Substitutions in a nanobody against RNA 2',3'-cyclic phosphodiesterase

Our target is RNA 2',3'-cyclic phosphodiesterase from Polyangiaceae: MRVFVAVEPGADQLRKINSFVEKLTPKAPSAKWVDPAGLHVSLAFLGDIAEERLPLVIAAAESASALHRPLTLRLGKGGVFGAGRRPRVLWLEVTGDVDELGAVRRDLEQALAMSTGYVPEMERFEPHLTLARSRDPRGDTALETCAQMLADEDFGEVRVAELVVYQSELTPKGARYTVMARAPLTALLQV

Our starting nanobody, numbered sequentially like the target, is: QVQLVESGGGLVQPGGSLRLSCAASGSSIDDMKMGWYRQAPGEQRESVASMSFFGRLYYADSVKGRFTISRDNAKNTVALQMNSLKPEDTAVYYCHAREADNFGPMSYWGQGTQVTVSS

Co-folded model of the target and the binder:
Amino acid sequence: MRVFVAVEPGADQLRKINSFVEKLTPKAPSAKWVDPAGLHVSLAFLGDIAEERLPLVIAAAESASALHRPLTLRLGKGGVFGAGRRPRVLWLEVTGDVDELGAVRRDLEQALAMSTGYVPEMERFEPHLTLARSRDPRGDTALETCAQMLADEDFGEVRVAELVVYQSELTPKGARYTVMARAPLTALLQV
Amino acid sequence: QVQLVESGGGLVQPGGSLRLSCAASGSSIDDMKMGWYRQAPGEQRESVASMSFFGRLYYADSVKGRFTISRDNAKNTVALQMNSLKPEDTAVYYCHAREADNFGPMSYWGQGTQVTVSS
Repeated sequence: MRVFVAVEPGADQLRKINSFVEKLTPKAPSAKWVDPAGLHVSLAFLGDIAEERLPLVIAAAESASALHRPLTLRLGKGGVFGAGRRPRVLWLEVTGDVDELGAVRRDLEQALAMSTGYVPEMERFEPHLTLARSRDPRGDTALETCAQMLADEDFGEVRVAELVVYQSELTPKGARYTVMARAPLTALLQV
Repeated sequence: QVQLVESGGGLVQPGGSLRLSCAASGSSIDDMKMGWYRQAPGEQRESVASMSFFGRLYYADSVKGRFTISRDNAKNTVALQMNSLKPEDTAVYYCHAREADNFGPMSYWGQGTQVTVSS
């Protein structure tokens, strides 16, 4: 089973983002768009694991989340990854308590490494929320147009009170995400 | 589908230099996080150097100042310049690419190239 750990935007932010994305999809008709219900900010991707190991992932997420208090992010302007004017990924900028989210990620990665052999990533945490990907491996210039339309957008604050353990299933329509567990950020509640 | 092929490994004396190259095919790597990992016999795989989605460079403390990661977009390759090599750098070195999104396989590994530092 394919497994990753992430945080979710709130219902209000999802509605605002989805309303705006409806204006974008006609501008990039060939792009693959993330299902609105599947929008997330990834912390760790484990890839394919044996189903029997899922409880170890959940326990690692709970161990990390218990060390941290709830935090606040902000979802902002659009950006792209990829070469020149043919980008391959369209995303929203994540700001706010990013250093605190990075600390959560580091503790999560250490817990996963201890229990699952996960290899922590060495780079500083640079979060983003993916909206769309180019179908063409050489990129899609329409994604740059979408990023420009998002350049001054601000989708507001997101309260992060839990980590989410997801299963990802690839279907002909794209990735389908199933919540396997929710791990609350409870540090203040454990005093 | 992205395929990664490492080259440039070999036997070198302590204090010597090697340049590893990772050739990517099937897609451009300029929107990916690129990294080099290594694994010595009986050890866990460890990250050595990486280039983030935003192009920032990171190094393990054990190689900082001696190793340099670089990317050549025209050749669709990533390189690891390894200077002042030590016996503890002996390992199989792996190229790794990670996609910025969850749509596909999300990461790719090369098959590895052996680096041996021995007198």

Every structure and every change in binding here is a computer prediction rather than an experimental observation.

Trial 1. We begin in the binder's CDR3 with P105E, replacing a proline that only grazes the target's F45. The substitution is predicted to strengthen binding, and this design becomes the current lead. The glutamate lies against target F4 and F45 and forms hydrogen bonds with H40, S42 and Y177. Its carboxylate probably satisfies polar groups that proline cannot.

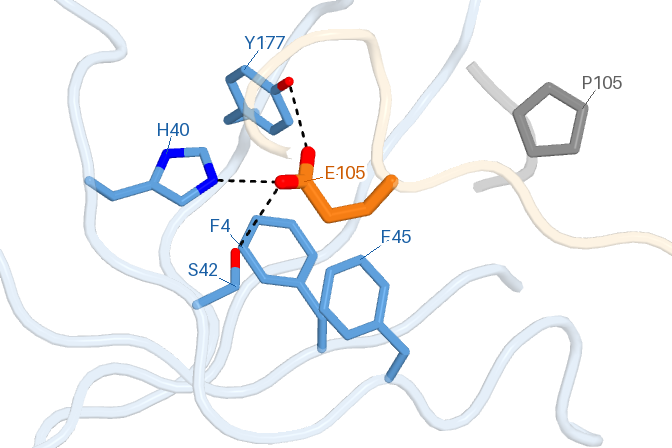
P105E near target F4, H40, S42, F45 and Y177, with the old binder laid onto the new pose, the old side chain gray, the new one orange and target residues blue. In every panel, a dashed line is a polar contact in that particular model; the text counts only contacts that most of the models share.

Trial 2. Next is S50P in CDR2, where the serine touches target M122 and forms a hydrogen bond with E123. Predicted affinity decreases sharply. The variant has no reliable pose, so we cannot read its contacts. Proline lacks the hydroxyl and may also distort the binder's strand here.

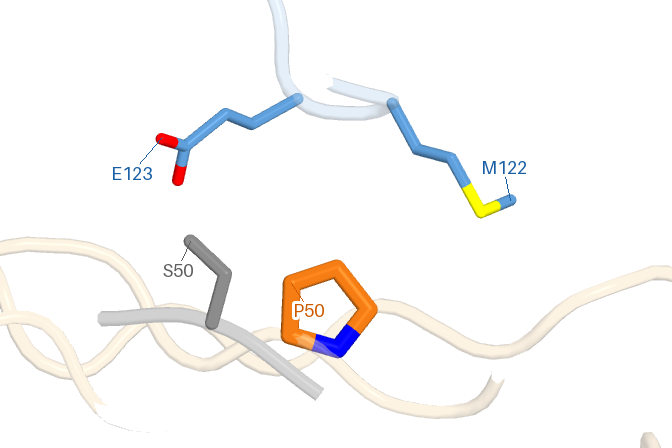
S50P beside target M122 and E123.

Trial 3. Back in CDR3, E105Y replaces the glutamate that bonds to target H40, S42 and Y177. This variant is predicted to bind much worse. Tyrosine touches the same neighbors, but keeps its hydrogen bond only to H40. A bulky, neutral ring seems a poor substitute for a carboxylate in this polar pocket.

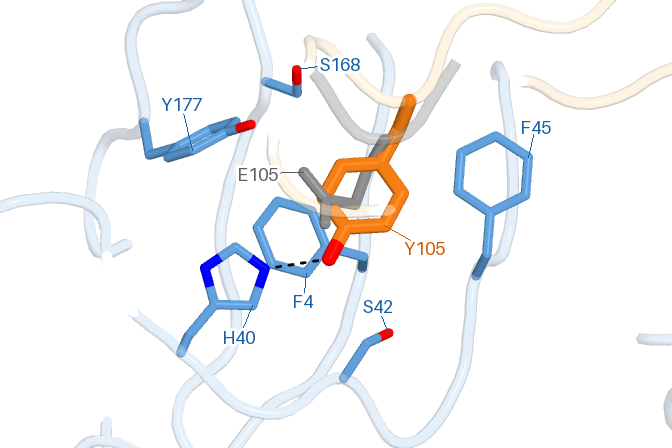
E105Y among target F4, H40, S42, F45, S168 and Y177.

Trial 4. Y58R changes a CDR2 tyrosine that rests along target M122, E123 and R124. It is predicted to impair binding severely, and no trustworthy pose emerges. We can only infer that the flat ring matters, or that a positive charge is unwelcome near R124.

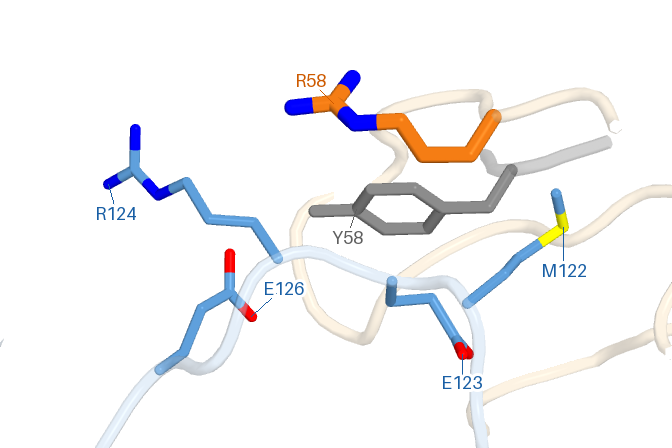
Y58R alongside target M122, E123, R124 and E126.

Trial 5. S50T adds a methyl group to the serine that contacts target M122 and bonds to E123. The change is predicted to weaken binding. Threonine still touches M122, but the hydrogen bond is gone, perhaps because the branched side chain cannot aim its hydroxyl the same way.

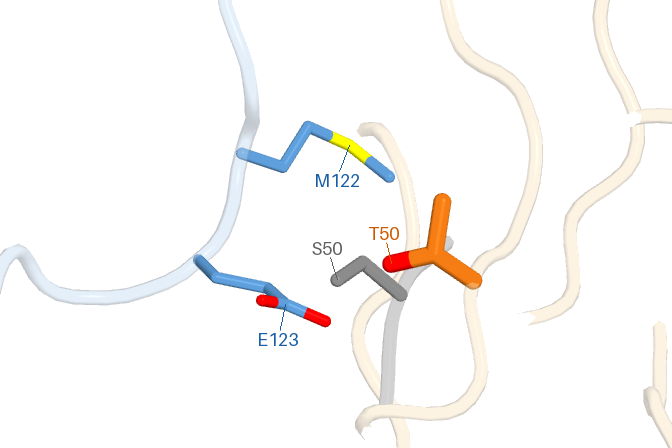
S50T next to target M122 and E123.

Trial 6. Now take N102G in CDR3. The asparagine touches target V34, H40 and T130, with hydrogen bonds to H40 and, through its own backbone, to Y177. Predicted affinity increases, and we carry G102 forward with E105. Glycine keeps only the backbone bond, while neighboring binder D101 exchanges a hydrogen bond to target T130 for one to S42. Lost contacts do not explain a gain, but less bulk and a freer backbone may let the loop settle more comfortably.

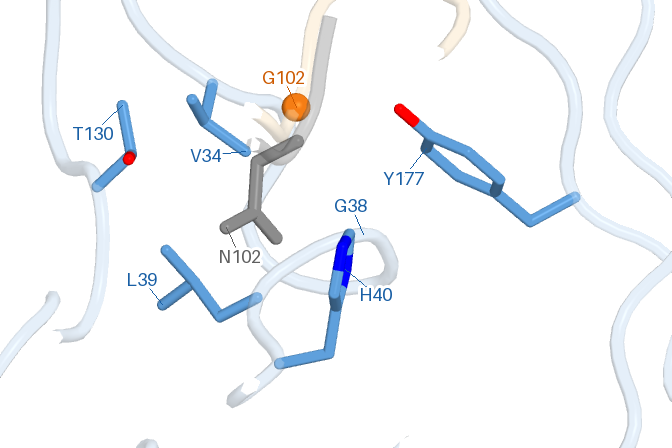
N102G with target V34, G38, L39, H40, T130 and Y177.

Trial 7. G102W puts the largest side chain on that glycine, whose contact is the backbone bond to target Y177. The design is predicted to bind far worse than the current lead and cannot be placed with confidence. Crowding is a likely cause, consistent with glycine also outperforming asparagine.

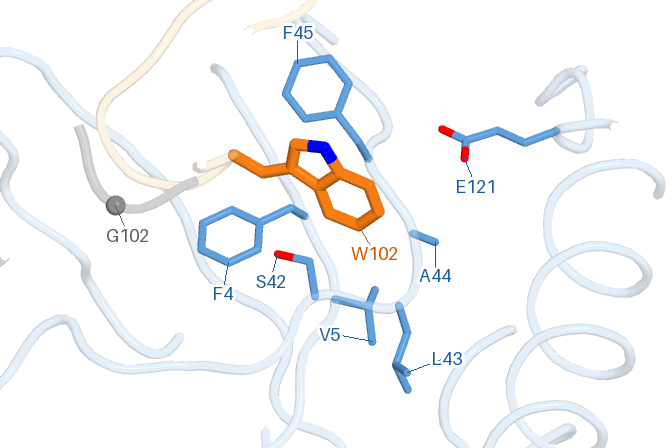
G102W laid onto the earlier design's pose, near target F4, V5, S42, L43, A44, F45 and E121.

Trial 8. With S50D we return to the serine that bonds to target E123. This is predicted to impair binding. Aspartate touches M122 and forms hydrogen bonds with the backbone of M122 and E123, but it brings a negative charge close to the E123 side chain. Repulsion may outweigh the new bonds. Taken with proline and threonine, this suggests a preference for a small, neutral, unbranched hydrogen-bond donor.

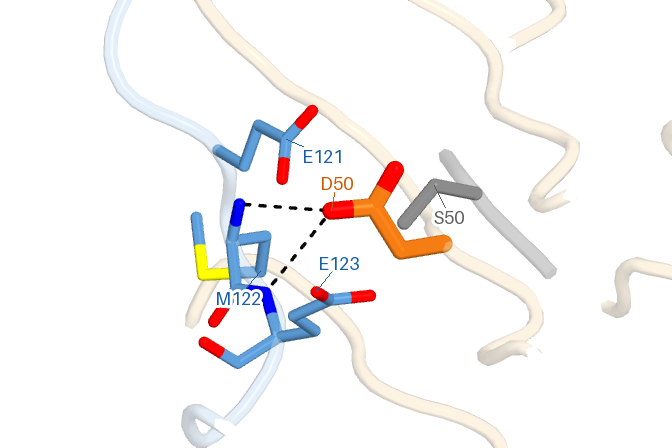
S50D close to target E121, M122 and E123.

Trial 9. E105K reverses the charge of the glutamate, which now contacts target F4 and F45 and bonds to H40 and Y177. Predicted affinity decreases greatly. Lysine still occupies the pocket and bonds to H40 and S42, but not to Y177. Elsewhere, binder E99 loses its salt bridge to target R133. Since tyrosine also falls short, the pocket appears to favor the carboxylate itself over simply being filled.

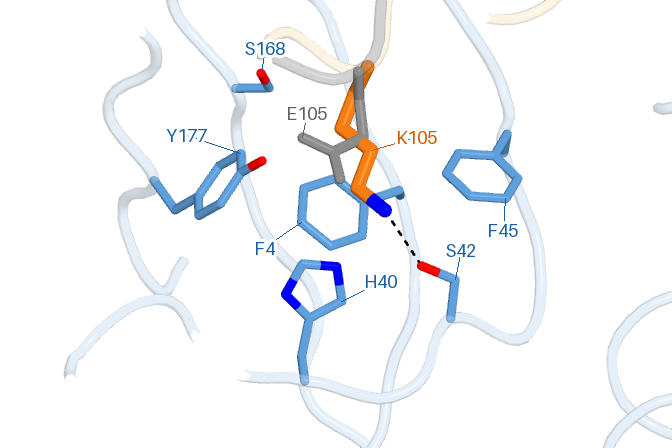
E105K surrounded by target F4, H40, S42, F45, S168 and Y177.

Trial 10. One position earlier, G104S alters a glycine whose backbone forms hydrogen bonds with target R2, S168 and Y177. It is predicted to weaken binding substantially. Those bonds disappear, and serine merely brushes R2, F45 and S168. The loop probably needs glycine's small size or unusual backbone angles to approach this closely.

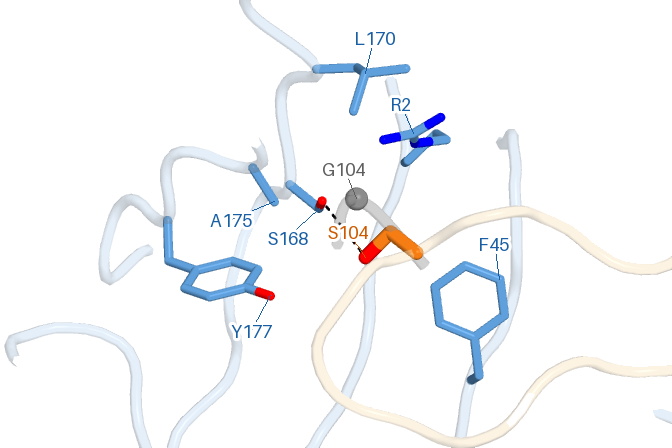
G104S near target R2, F45, S168, L170, A175 and Y177.

Trial 11. A100P replaces a CDR3 alanine that sits against target V89. The variant is predicted to bind better, so P100 joins G102 and E105 in the current lead. Proline keeps the V89 contact and also reaches R133. Its ring may fit the surface more closely while holding the loop in a useful shape.

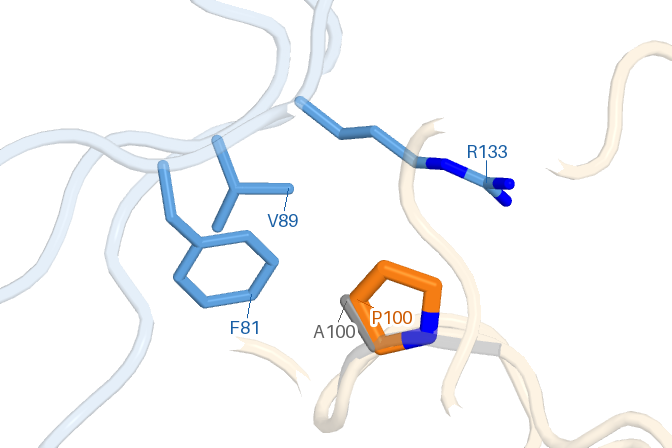
A100P beside target F81, V89 and R133.

Trial 12. Moving to CDR1, K33Q replaces a lysine that forms a salt bridge with target E121. Predicted affinity decreases. Glutamine forms hydrogen bonds with E121 and E123 and lies against the latter. Neutral bonds apparently do not make up for a positive charge facing this acidic loop.

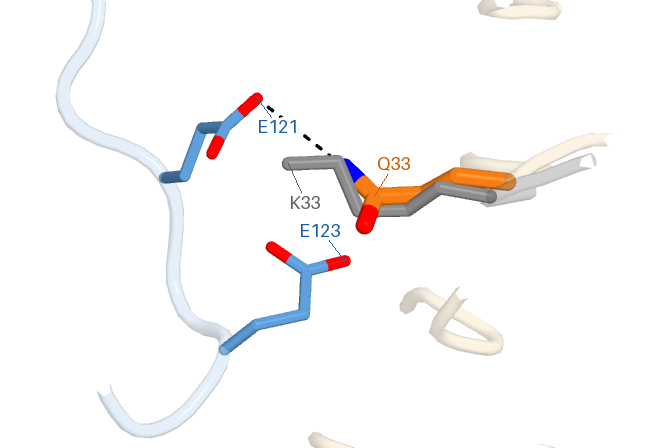
K33Q facing target E121 and E123.

Trial 13. K33N puts a shorter amide in place of the same lysine, the partner of target E121. This substitution is predicted to impair binding heavily. Asparagine makes only faint contact with E123, and binder D30 loses its salt bridge to target R88. Glutamine gives up the charge, whereas asparagine gives up reach as well, which may explain the larger loss.

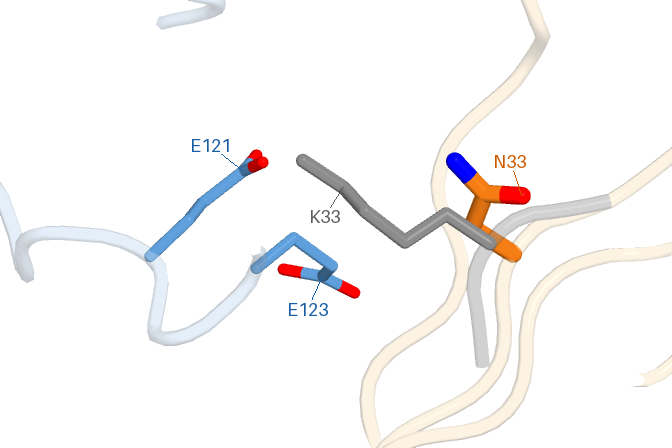
K33N opposite target E121 and E123.

Trial 14. M106L exchanges a CDR3 methionine that leans on target R2. Predicted affinity is essentially unchanged, and the current lead keeps its methionine. Leucine retains the R2 contact and adds L170, with no evident benefit. Either hydrophobic side chain seems adequate.

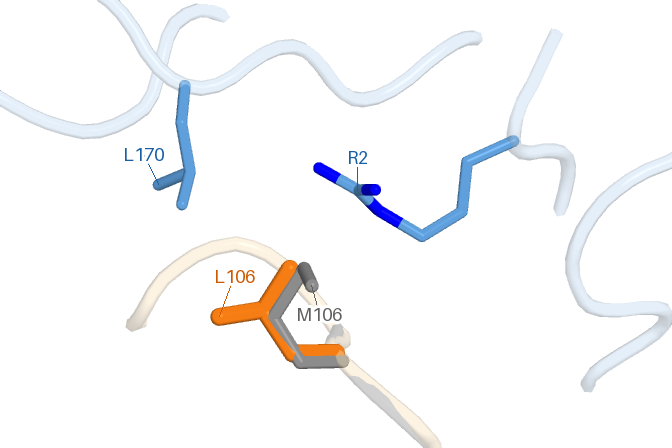
M106L next to target R2 and L170.

Trial 15. P100Q replaces the proline that contacts target V89 and R133. The result is predicted to bind worse, so proline stays. Glutamine touches F81 and V89 but loses R133, as with the original alanine. A flexible, polar side chain probably suits this largely nonpolar spot less well than a compact ring.

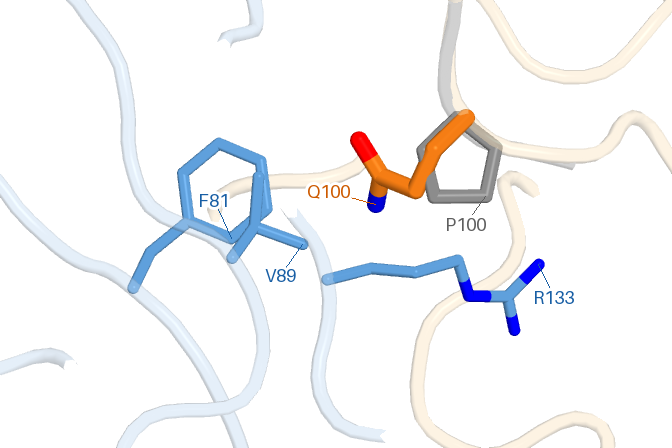
P100Q with target F81, V89 and R133.

The best design overall is the one from trial 11, which combines A100P, N102G and P105E. It has a confidently modelled interface and is predicted to bind far better than the starting nanobody.

Its sequence is: QVQLVESGGGLVQPGGSLRLSCAASGSSIDDMKMGWYRQAPGEQRESVASMSFFGRLYYADSVKGRFTISRDNAKNTVALQMNSLKPEDTAVYYCHAREPDGFGEMSYWGQGTQVTVSS

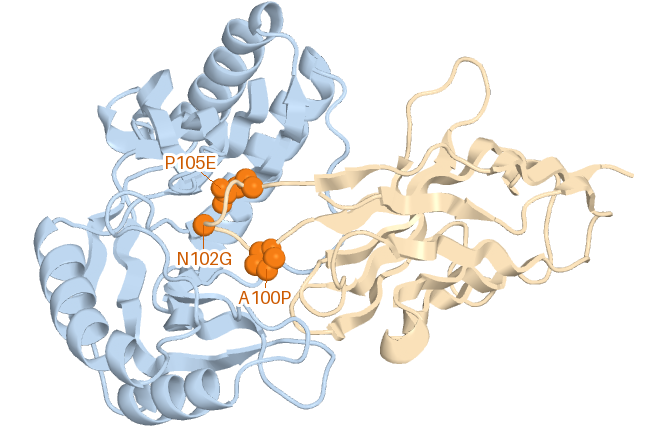
The whole final complex, with the target pale blue, the binder pale orange and the side chains that differ from the start as orange spheres.

So what does this target want from a binder? The predictions favor a CDR3 that fits closely against the target's strands. Binder position 105 prefers glutamate, bonding to target H40 and Y177 beside F4 and F45. Positions 102 and 104 prefer glycine, with their backbones bonding to target Y177 and, at 104, also to R2 and S168. Position 100 does best with proline against target V89 and R133, while 106 accepts methionine or leucine.

Along the target loop from E121 to R124, the predictions favor a long, positive side chain at binder position 33, serine at 50 and tyrosine at 58. Other contacts are present but untested. Binder D30, D31 and E99 pair with the target's R88 or R133, R56 with E126, and R98 with E121. Binder F53 and F54 cover target F81, and F103 rests on K32, W33, V34, A132 and R133.

The predictions argue against adding side chains at 102 or 104, tyrosine or lysine at 105, glutamine at 100, neutral amides at 33, arginine at 58, and proline, threonine or aspartate at 50. Extra contacts alone are a poor guide here, since charge, size and backbone shape appear to matter more.